A lone arginine stands among the many acidic side chains at this site on ArdA, an antirestriction protein from Listeria.

Target sequence: MEDIQVYIVNLGKYTEGVSQGAWFTLPVSLTEVAEKIGLNEQYEEFAIHDAIAPFKITEYESLDRLNAIAEALDRESDNPIAKYAGDLVEEGWYTDILEVLEDLDRIYAYEDCNSMGDVAYDFLTENGYLTGLPDIISNHIDYDSLGRELELEGCYYDTGDGMILQI

Starting binder sequence: SPEEELARLEAEDEVLFRQLRRAKRMFKFAREAAKESGSEEEVEQVDEESHAVLSSMKKVVDPVYEAIKEVRRRQ

Here is the predicted structure of the unmutated complex.
């Protein structure tokens, strides 16, 4: 997983016309940020003005939250689904990226699938429904029709990378 | 027997998780409708309602799934 980086600025100094900010790799302590960009009792506020991350980061995002996300993504770096967590939030399947990362063991990946028809075929195969079927039946299954039925009753996300996720 | 316990838990999980998925679908499409109206306030309201409802449902669903994992671990 690529490093998550944020550009953090001292807001009090910024409004005074002084540019005092720095890039940080997450996770990062508030102490380290404060030391680098001059946060103290007089200048307590900071903002994120730029970011390099696989999810949306807003200007006033909590540092504790960002560190938690970065730590969760690192823990799940070997899970091929984790890189789509931000996309699942953007698509509306989840409202919180941390919730996606906690739910990874309940998300199923249909690998080598580019359509819901591919998913339907894989579903029938994995459940043994094609085993022992005469060719006159198995050769006339409308996988696209079954795929549409599965999608109507379920939660699916096409990653565009040859993987379709069932949430 | 452990096999009977697992079967009962899996049947319960199937029902509960299906209900959770239906709720997720409803909120996803409500969010899409709110986005088309162009109102950030409507999207925020859908997201707040979604979080509240889904969190409540997960309080019922998650213990069943954890019980399934525990039974499987003991096997």
């Amino acid at each position: 997983m690529e490093d998550i980086q944020v550009y953090i600025v001292n807001l009090g100094k910024y409004t005074e016309g002084v540019s005092q900010g720095a890039w940080f790799t997450l996770p990062v302590s508030l102490t380290e940020v404060a030391e680098k960009i001059g946060l103290n009792e007089q200048y307590e506020e900071f903002a994120i003005h730029d970011a390099i991350a696989p999810f949306k980061i807003t200007e006033y995002e909590s540092l504790d939250r960002l560190n938690a996300i970065a730590e969760a993504l690192d823990r799940e770096s070997d899970n091929p689904i984790a890189k789509y967590a931000g996309d699942l939030v953007e698509e509306g399947w989840y409202t919180d990226i941390l919730e996606v990362l906690e739910d990874l063991d309940r998300i199923y990946a249909y690998e080598d699938c580019n359509s819901m028809g591919d998913v339907a075929y894989d579903f029938l195969t994995e459940n043994g429904y094609l085993t022992g079927l005469p060719d006159i039946i198995s050769n006339h299954i409308d996988y696209d029709s079954l795929g549409r039925e599965l999608e109507l009753e379920g939660c699916y996300y096409d990653t565009g990378d040859g993987m379709i996720l069932q949430i | 027997s452990p096999e009977e316990e697992l079967a009962r838990l899996e049947a319960e999980d199937e029902v509960l998780f299906r209900q959770l998925r239906r709720a997720k679908r409803m909120f996803k499409f409500a969010r899409e409708a709110a986005k088309e109206s162009g109102s950030e306030e409507e999207v925020e309201q859908v997201d707040e309602e979604s979080h509240a409802v889904l969190s409540s449902m997960k309080k019922v669903v998650d213990p069943v799934y954890e019980a399934i994992k525990e039974v499987r671990r003991r096997q």

All structures and binding changes here come from a model's prediction of each interface, not from measurement. The 75-residue minibinder meets the target with two helices, and every residue numbered above 75 belongs to the target. Each mutant is built on and compared with the parent, the best design so far.

## Mutant 1

What does R25E/K58L do to the starting design?

Computed binding goes down sharply. In the parent, R25 on helix 1 lies against target W93 and hydrogen-bonds to the backbone of E151, L152 and G154, while K58 on helix 2 pairs with D103. The mutant cannot be placed reliably. Losing two positive charges and adding a negative one probably suits this acidic surface poorly.

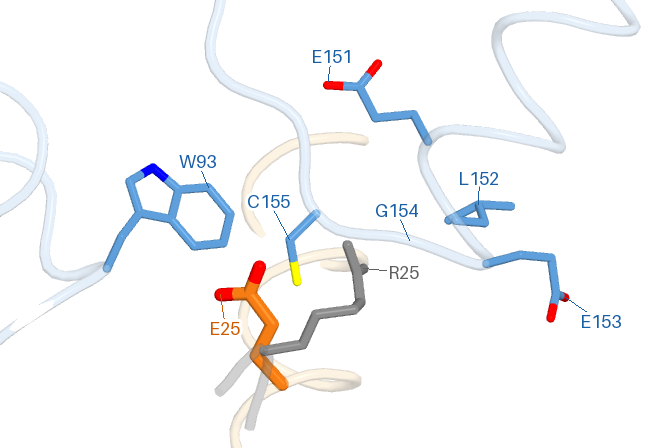
R25E, old side chain gray and new orange, with target W93 and E151 to C155 in blue. The close-ups each come from a single predicted structure, whose polar contacts are dashed; some don't hold up in repeat predictions, and the text doesn't count them.

## Mutant 2

How does F17Y/Y65E fare?

It is predicted to impair binding severely. The parent's F17 and Y65 both rest against target R106, and Y65 also touches D105. No dependable pose emerges, but glutamate at 65 would replace a ring suited to arginine with a charge that D105 may repel.

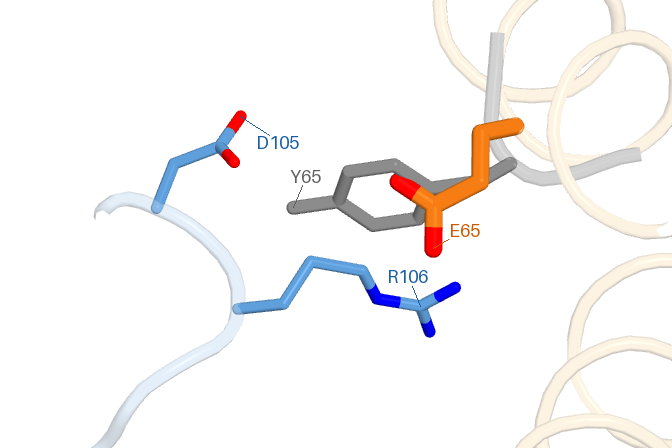
Y65E overlaid on the parent's pose, beside target D105 and R106.

## Mutant 3

What follows from D13Q/K58H?

Computed binding falls steeply. Binder D13 and K58 form salt bridges with target R106 and D103, respectively. Glutamine and a mostly neutral histidine are unlikely to replace those attractions, though the mutant's position is too uncertain to show its contacts.

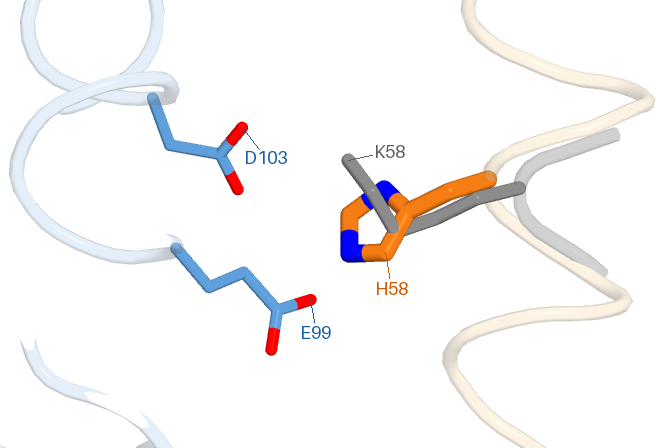
K58H overlaid on the parent's pose, near target E99 and D103.

## Mutant 4

Which way does R31Y/D47M move computed binding?

It goes up, and this mutant becomes the parent. Both original residues only graze the target. Now Y31 lies along target E90, E91 and G92 and hydrogen-bonds to the E90 backbone, while M47 on helix 2 settles against T95. Binder H51 also gains a hydrogen bond to T95. Closer packing plausibly explains the gain, though neither swap can be credited alone.

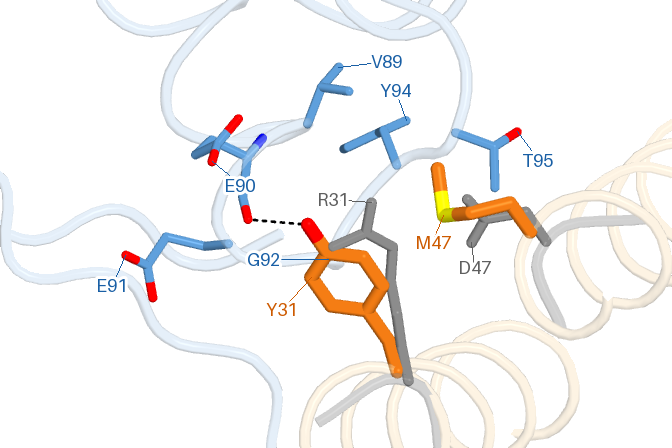
R31Y/D47M with target V89 to G92, Y94 and T95.

## Mutant 5

What happens with K24V/Y31N?

Predicted binding drops heavily, and the binder adopts a different pose. K24's hydrogen bond and packing with target Y94 give way to V24 touching L152, and N31 finds no lasting partner. The shorter side chains may be unable to hold helix 1 in its former place.

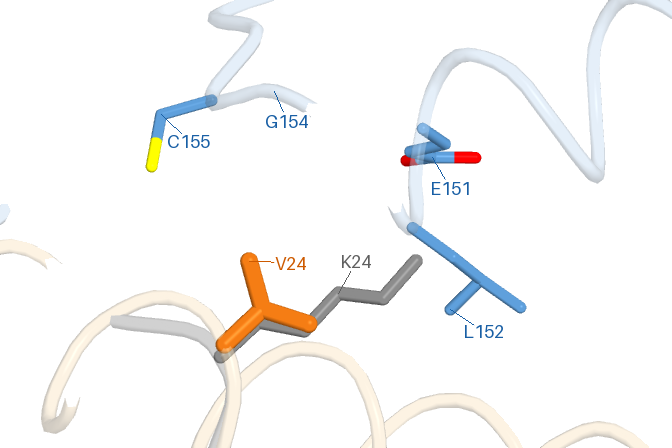
K24V near target E151, L152, G154 and C155, with the parent overlaid on the mutant's pose.

## Mutant 6

How does E32D/H51R compare with the parent?

It is predicted to improve binding, and both swaps are carried forward. Binder E32 sits close to target E91, like charge against like, so the shorter D32 may ease repulsion. R51 keeps histidine's packing against target T95 and hydrogen-bonds to its backbone. Elsewhere, K58 gains contact with E99 and R25 loses contact with C155.

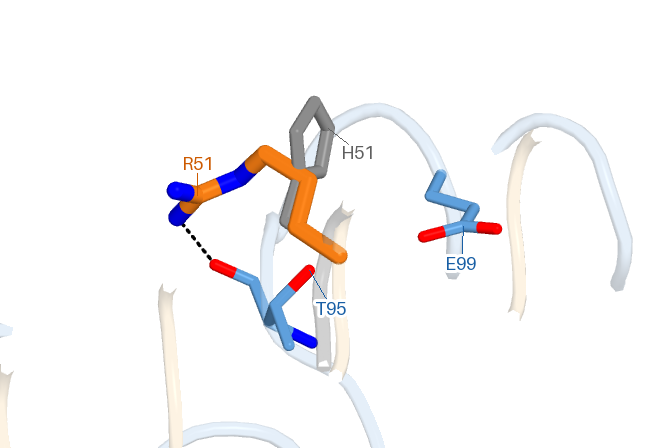
H51R beside target T95 and E99.

## Mutant 7

What is the effect of F17M/K28D?

Computed binding goes far down. The parent's K28 lies across target E91, G92 and W93 and donates a hydrogen bond to the E91 backbone. Aspartate cannot donate that bond, and methionine at 17 offers R106 no ring. Either could matter, but the model finds no convincing arrangement to inspect.

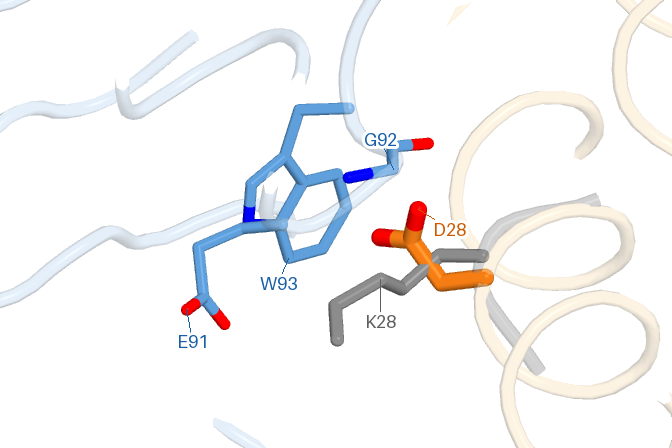
K28D overlaid on the parent's pose, with target E91, G92 and W93.

## Mutant 8

Where does R18G/Y31H leave computed binding?

It is essentially unchanged, and the parent stays. Position 18 makes no consistent target contact as either residue. H31 preserves tyrosine's hydrogen bond to the target E90 backbone, adds one to that of E91, and still lies against E91 and G92. Another polar ring seems able to do the same job.

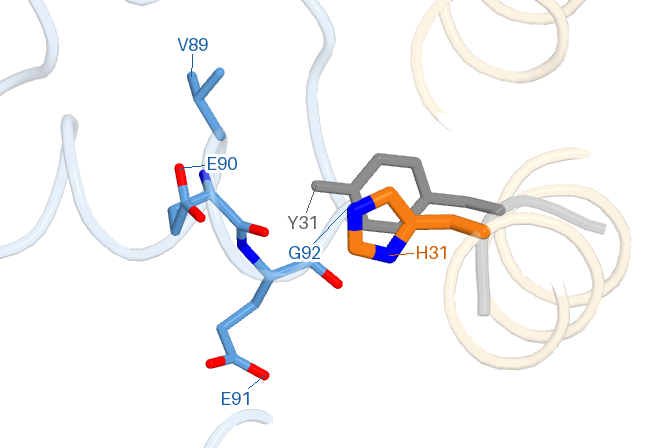
Y31H alongside target V89 to G92.

## Mutant 9

What comes of R21W/M47S?

The pair is predicted to impair binding greatly. W21 retains arginine's contacts with target C155, Q166 and I167 and adds G154, whereas S47 hardly reaches T95. Lost methionine packing or the missing charge at 21 could be responsible.

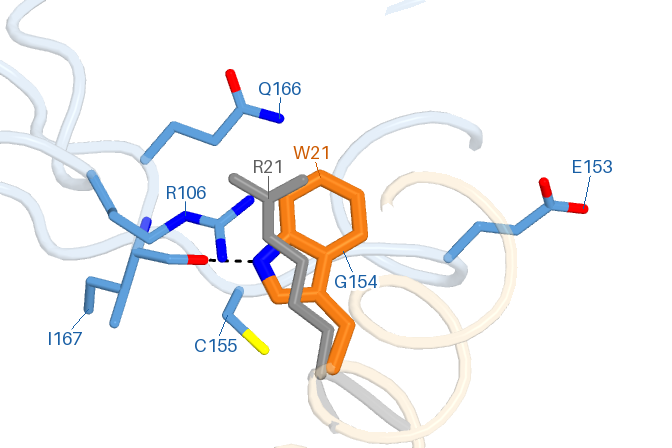
R21W among target G154, C155, Q166 and I167.

## Mutant 10

How does the interface respond to R25A/K28Y?

Computed binding declines sharply. A25 loses arginine's hydrogen bond to the target L152 backbone. Y28 still touches E91 and W93 but lacks lysine's bond to the E91 backbone. These positions appear to need long, positive hydrogen-bond donors, although the swaps are not tested separately.

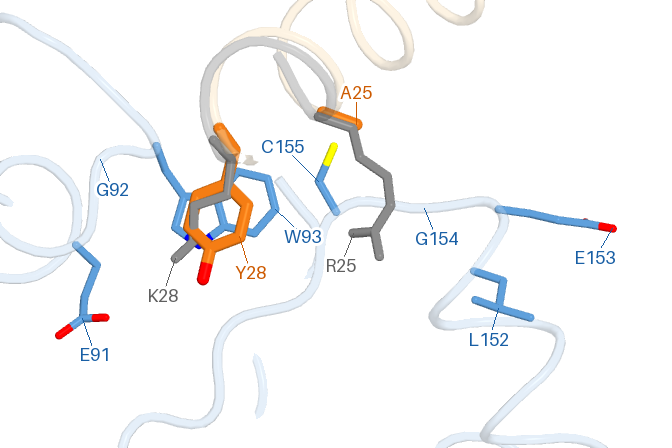
R25A/K28Y with target E91 to W93 and L152 to C155.

## Mutant 11

What does the model make of F17Y/Y31E?

It predicts much weaker binding. Y17 rests on target R106 as phenylalanine does, but E31 gives up the ring's packing and hydrogen bond and only brushes G92. Binder K24 also loses Y94, and R21 loses Q166. Repulsion from target E90 and E91 may unsettle helix 1.

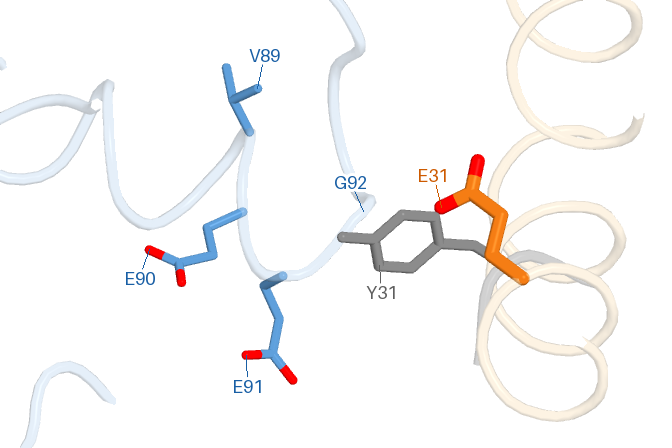
Y31E next to target V89 to G92.

## Mutant 12

How does D13M/K69R turn out?

Computed binding goes down a long way, with no trustworthy pose. In the parent, D13 pairs with target R106 and K69 with D105. Methionine cannot form a salt bridge while arginine could, so D13M is the likelier cause on chemical grounds alone.

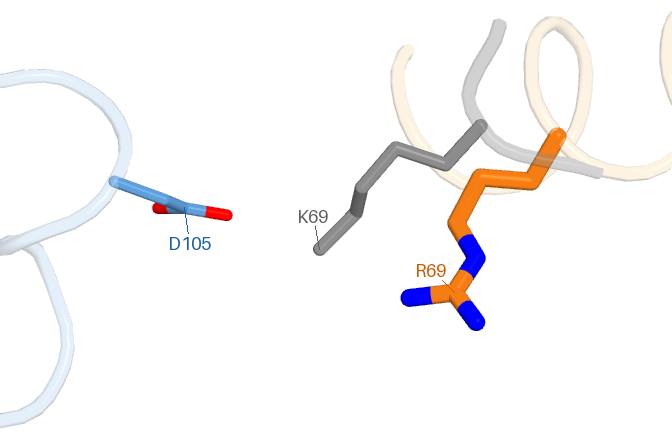
K69R overlaid on the parent's pose, beside target D105.

## Mutant 13

What changes with K24R/S50A?

Computed binding goes up, making this the new parent. R24 still lies against target Y94, but trades lysine's hydrogen bond to it for one to the W93 backbone and adds a salt bridge with E99. Position 50 only skims T95 before and after. Arginine's broad charged tip, able to serve two partners, is a plausible source of the gain, though A50 may contribute.

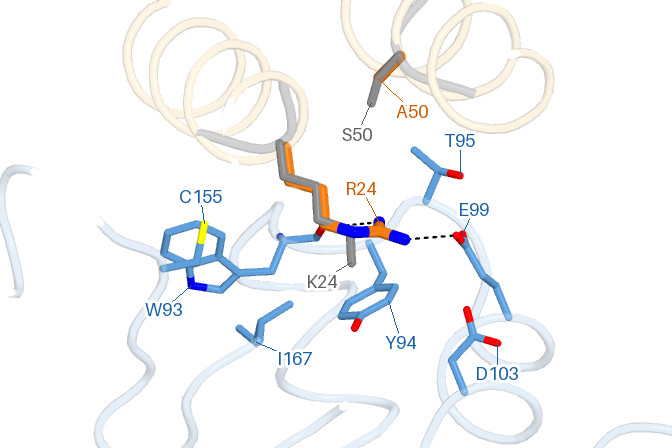
K24R/S50A with target W93, Y94, T95 and E99.

## Mutant 14

What is predicted for R24V/Y31R?

Binding is expected to be far weaker. Valine cannot reproduce R24's bonds to target W93 and E99, and position 31 reverts to the arginine that scarcely meets the target in the starting design. This reading is an inference, since the mutant's placement is unresolved.

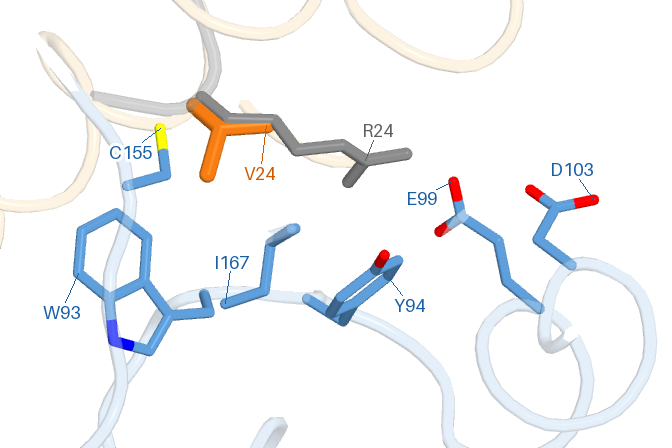
R24V overlaid on the parent's pose, near target W93, Y94 and E99.

## Mutant 15

Where does F17V/Y31G lead?

It leads to a large fall in computed binding. V17 only just reaches target R106, and G31 keeps none of tyrosine's hold on E90 to G92. Binder K35 loses its salt bridge with E90. R24 gains one with D103, apparently too little to offset removing both rings.

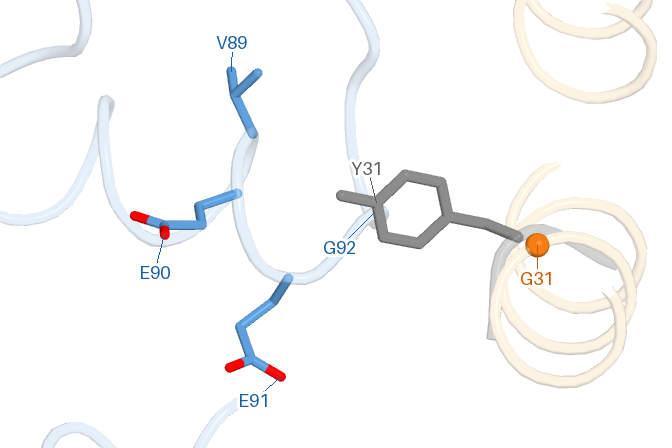
Y31G beside target V89 to G92.

## Mutant 16

How does D13S/R21P affect the design?

It is predicted to impair binding. S13 loses the salt bridge with target R106, and F17 also slips off that arginine. P21 gives up the hydrogen bond to the I167 backbone and may strain helix 1. New links from binder D62 to R106 and from Y65 to the D105 backbone perhaps cushion the loss.

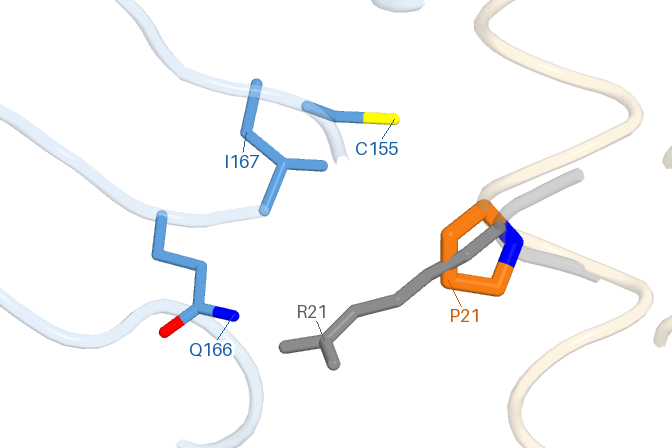
R21P with target C155, Q166 and I167.

## Mutant 17

What results from R21Y/R24Q?

Computed binding goes down steeply. Y21 exchanges arginine's bond to the target I167 backbone for bonds to the backbone of E153, G154 and C155. Q24 keeps the W93 hydrogen bond but loses Y94 and E99, and binder K35 parts from E90. Neutral hydrogen bonds seem a poor substitute for positive charge here.

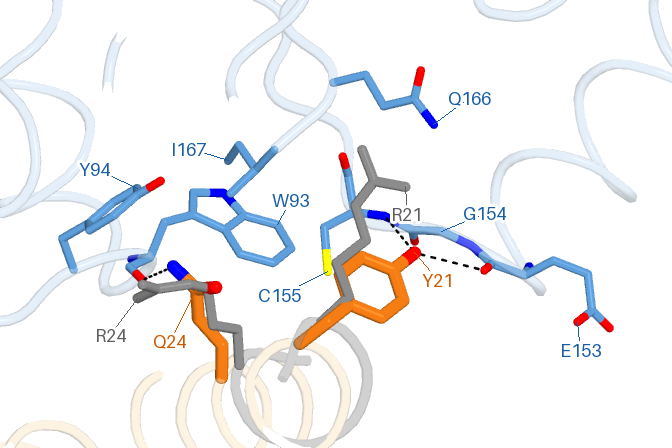
R21Y/R24Q among target W93, Y94, E153 to C155 and I167.

## The resulting design

The best design is mutant 13, which carries R31Y/D47M, E32D/H51R and K24R/S50A. It has a confidently modelled interface and is predicted to bind far better than the start.

Final sequence: SPEEELARLEAEDEVLFRQLRRARRMFKFAYDAAKESGSEEEVEQVMEEARAVLSSMKKVVDPVYEAIKEVRRRQ

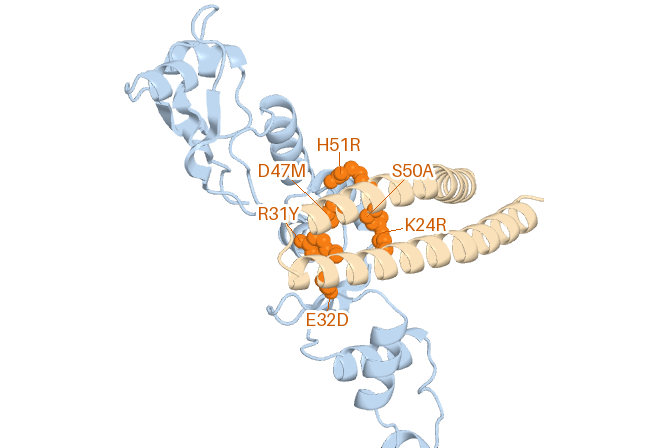
The final complex, target pale blue and binder pale orange, with side chains that differ from the start as orange spheres.

Because swaps always come in pairs, the needs of single positions are inferred. The predictions favor long, positive side chains along binder helix 1: R21 reaching target I167, R24 joining W93 and E99, R25 at L152 and G154, and K28 at E91. Each hydrogen-bonds to the target backbone while bringing charge that complements an acidic site. At 31 they favor a polar ring, tyrosine or histidine, against E90 to G92.

Around this core, the favored design covers target T95 with the long side chains of M47 and R51, and pairs K35, K58 and K69 with E90, D103 and D105. Target R106 takes an acid at binder position 13 and rings at 17 and 65. The predictions argue against acids at 25, 28, 31 or 65, against small residues at 17, 31 or 47, and against trading charged contacts for neutral ones, even when the replacement still touches the target.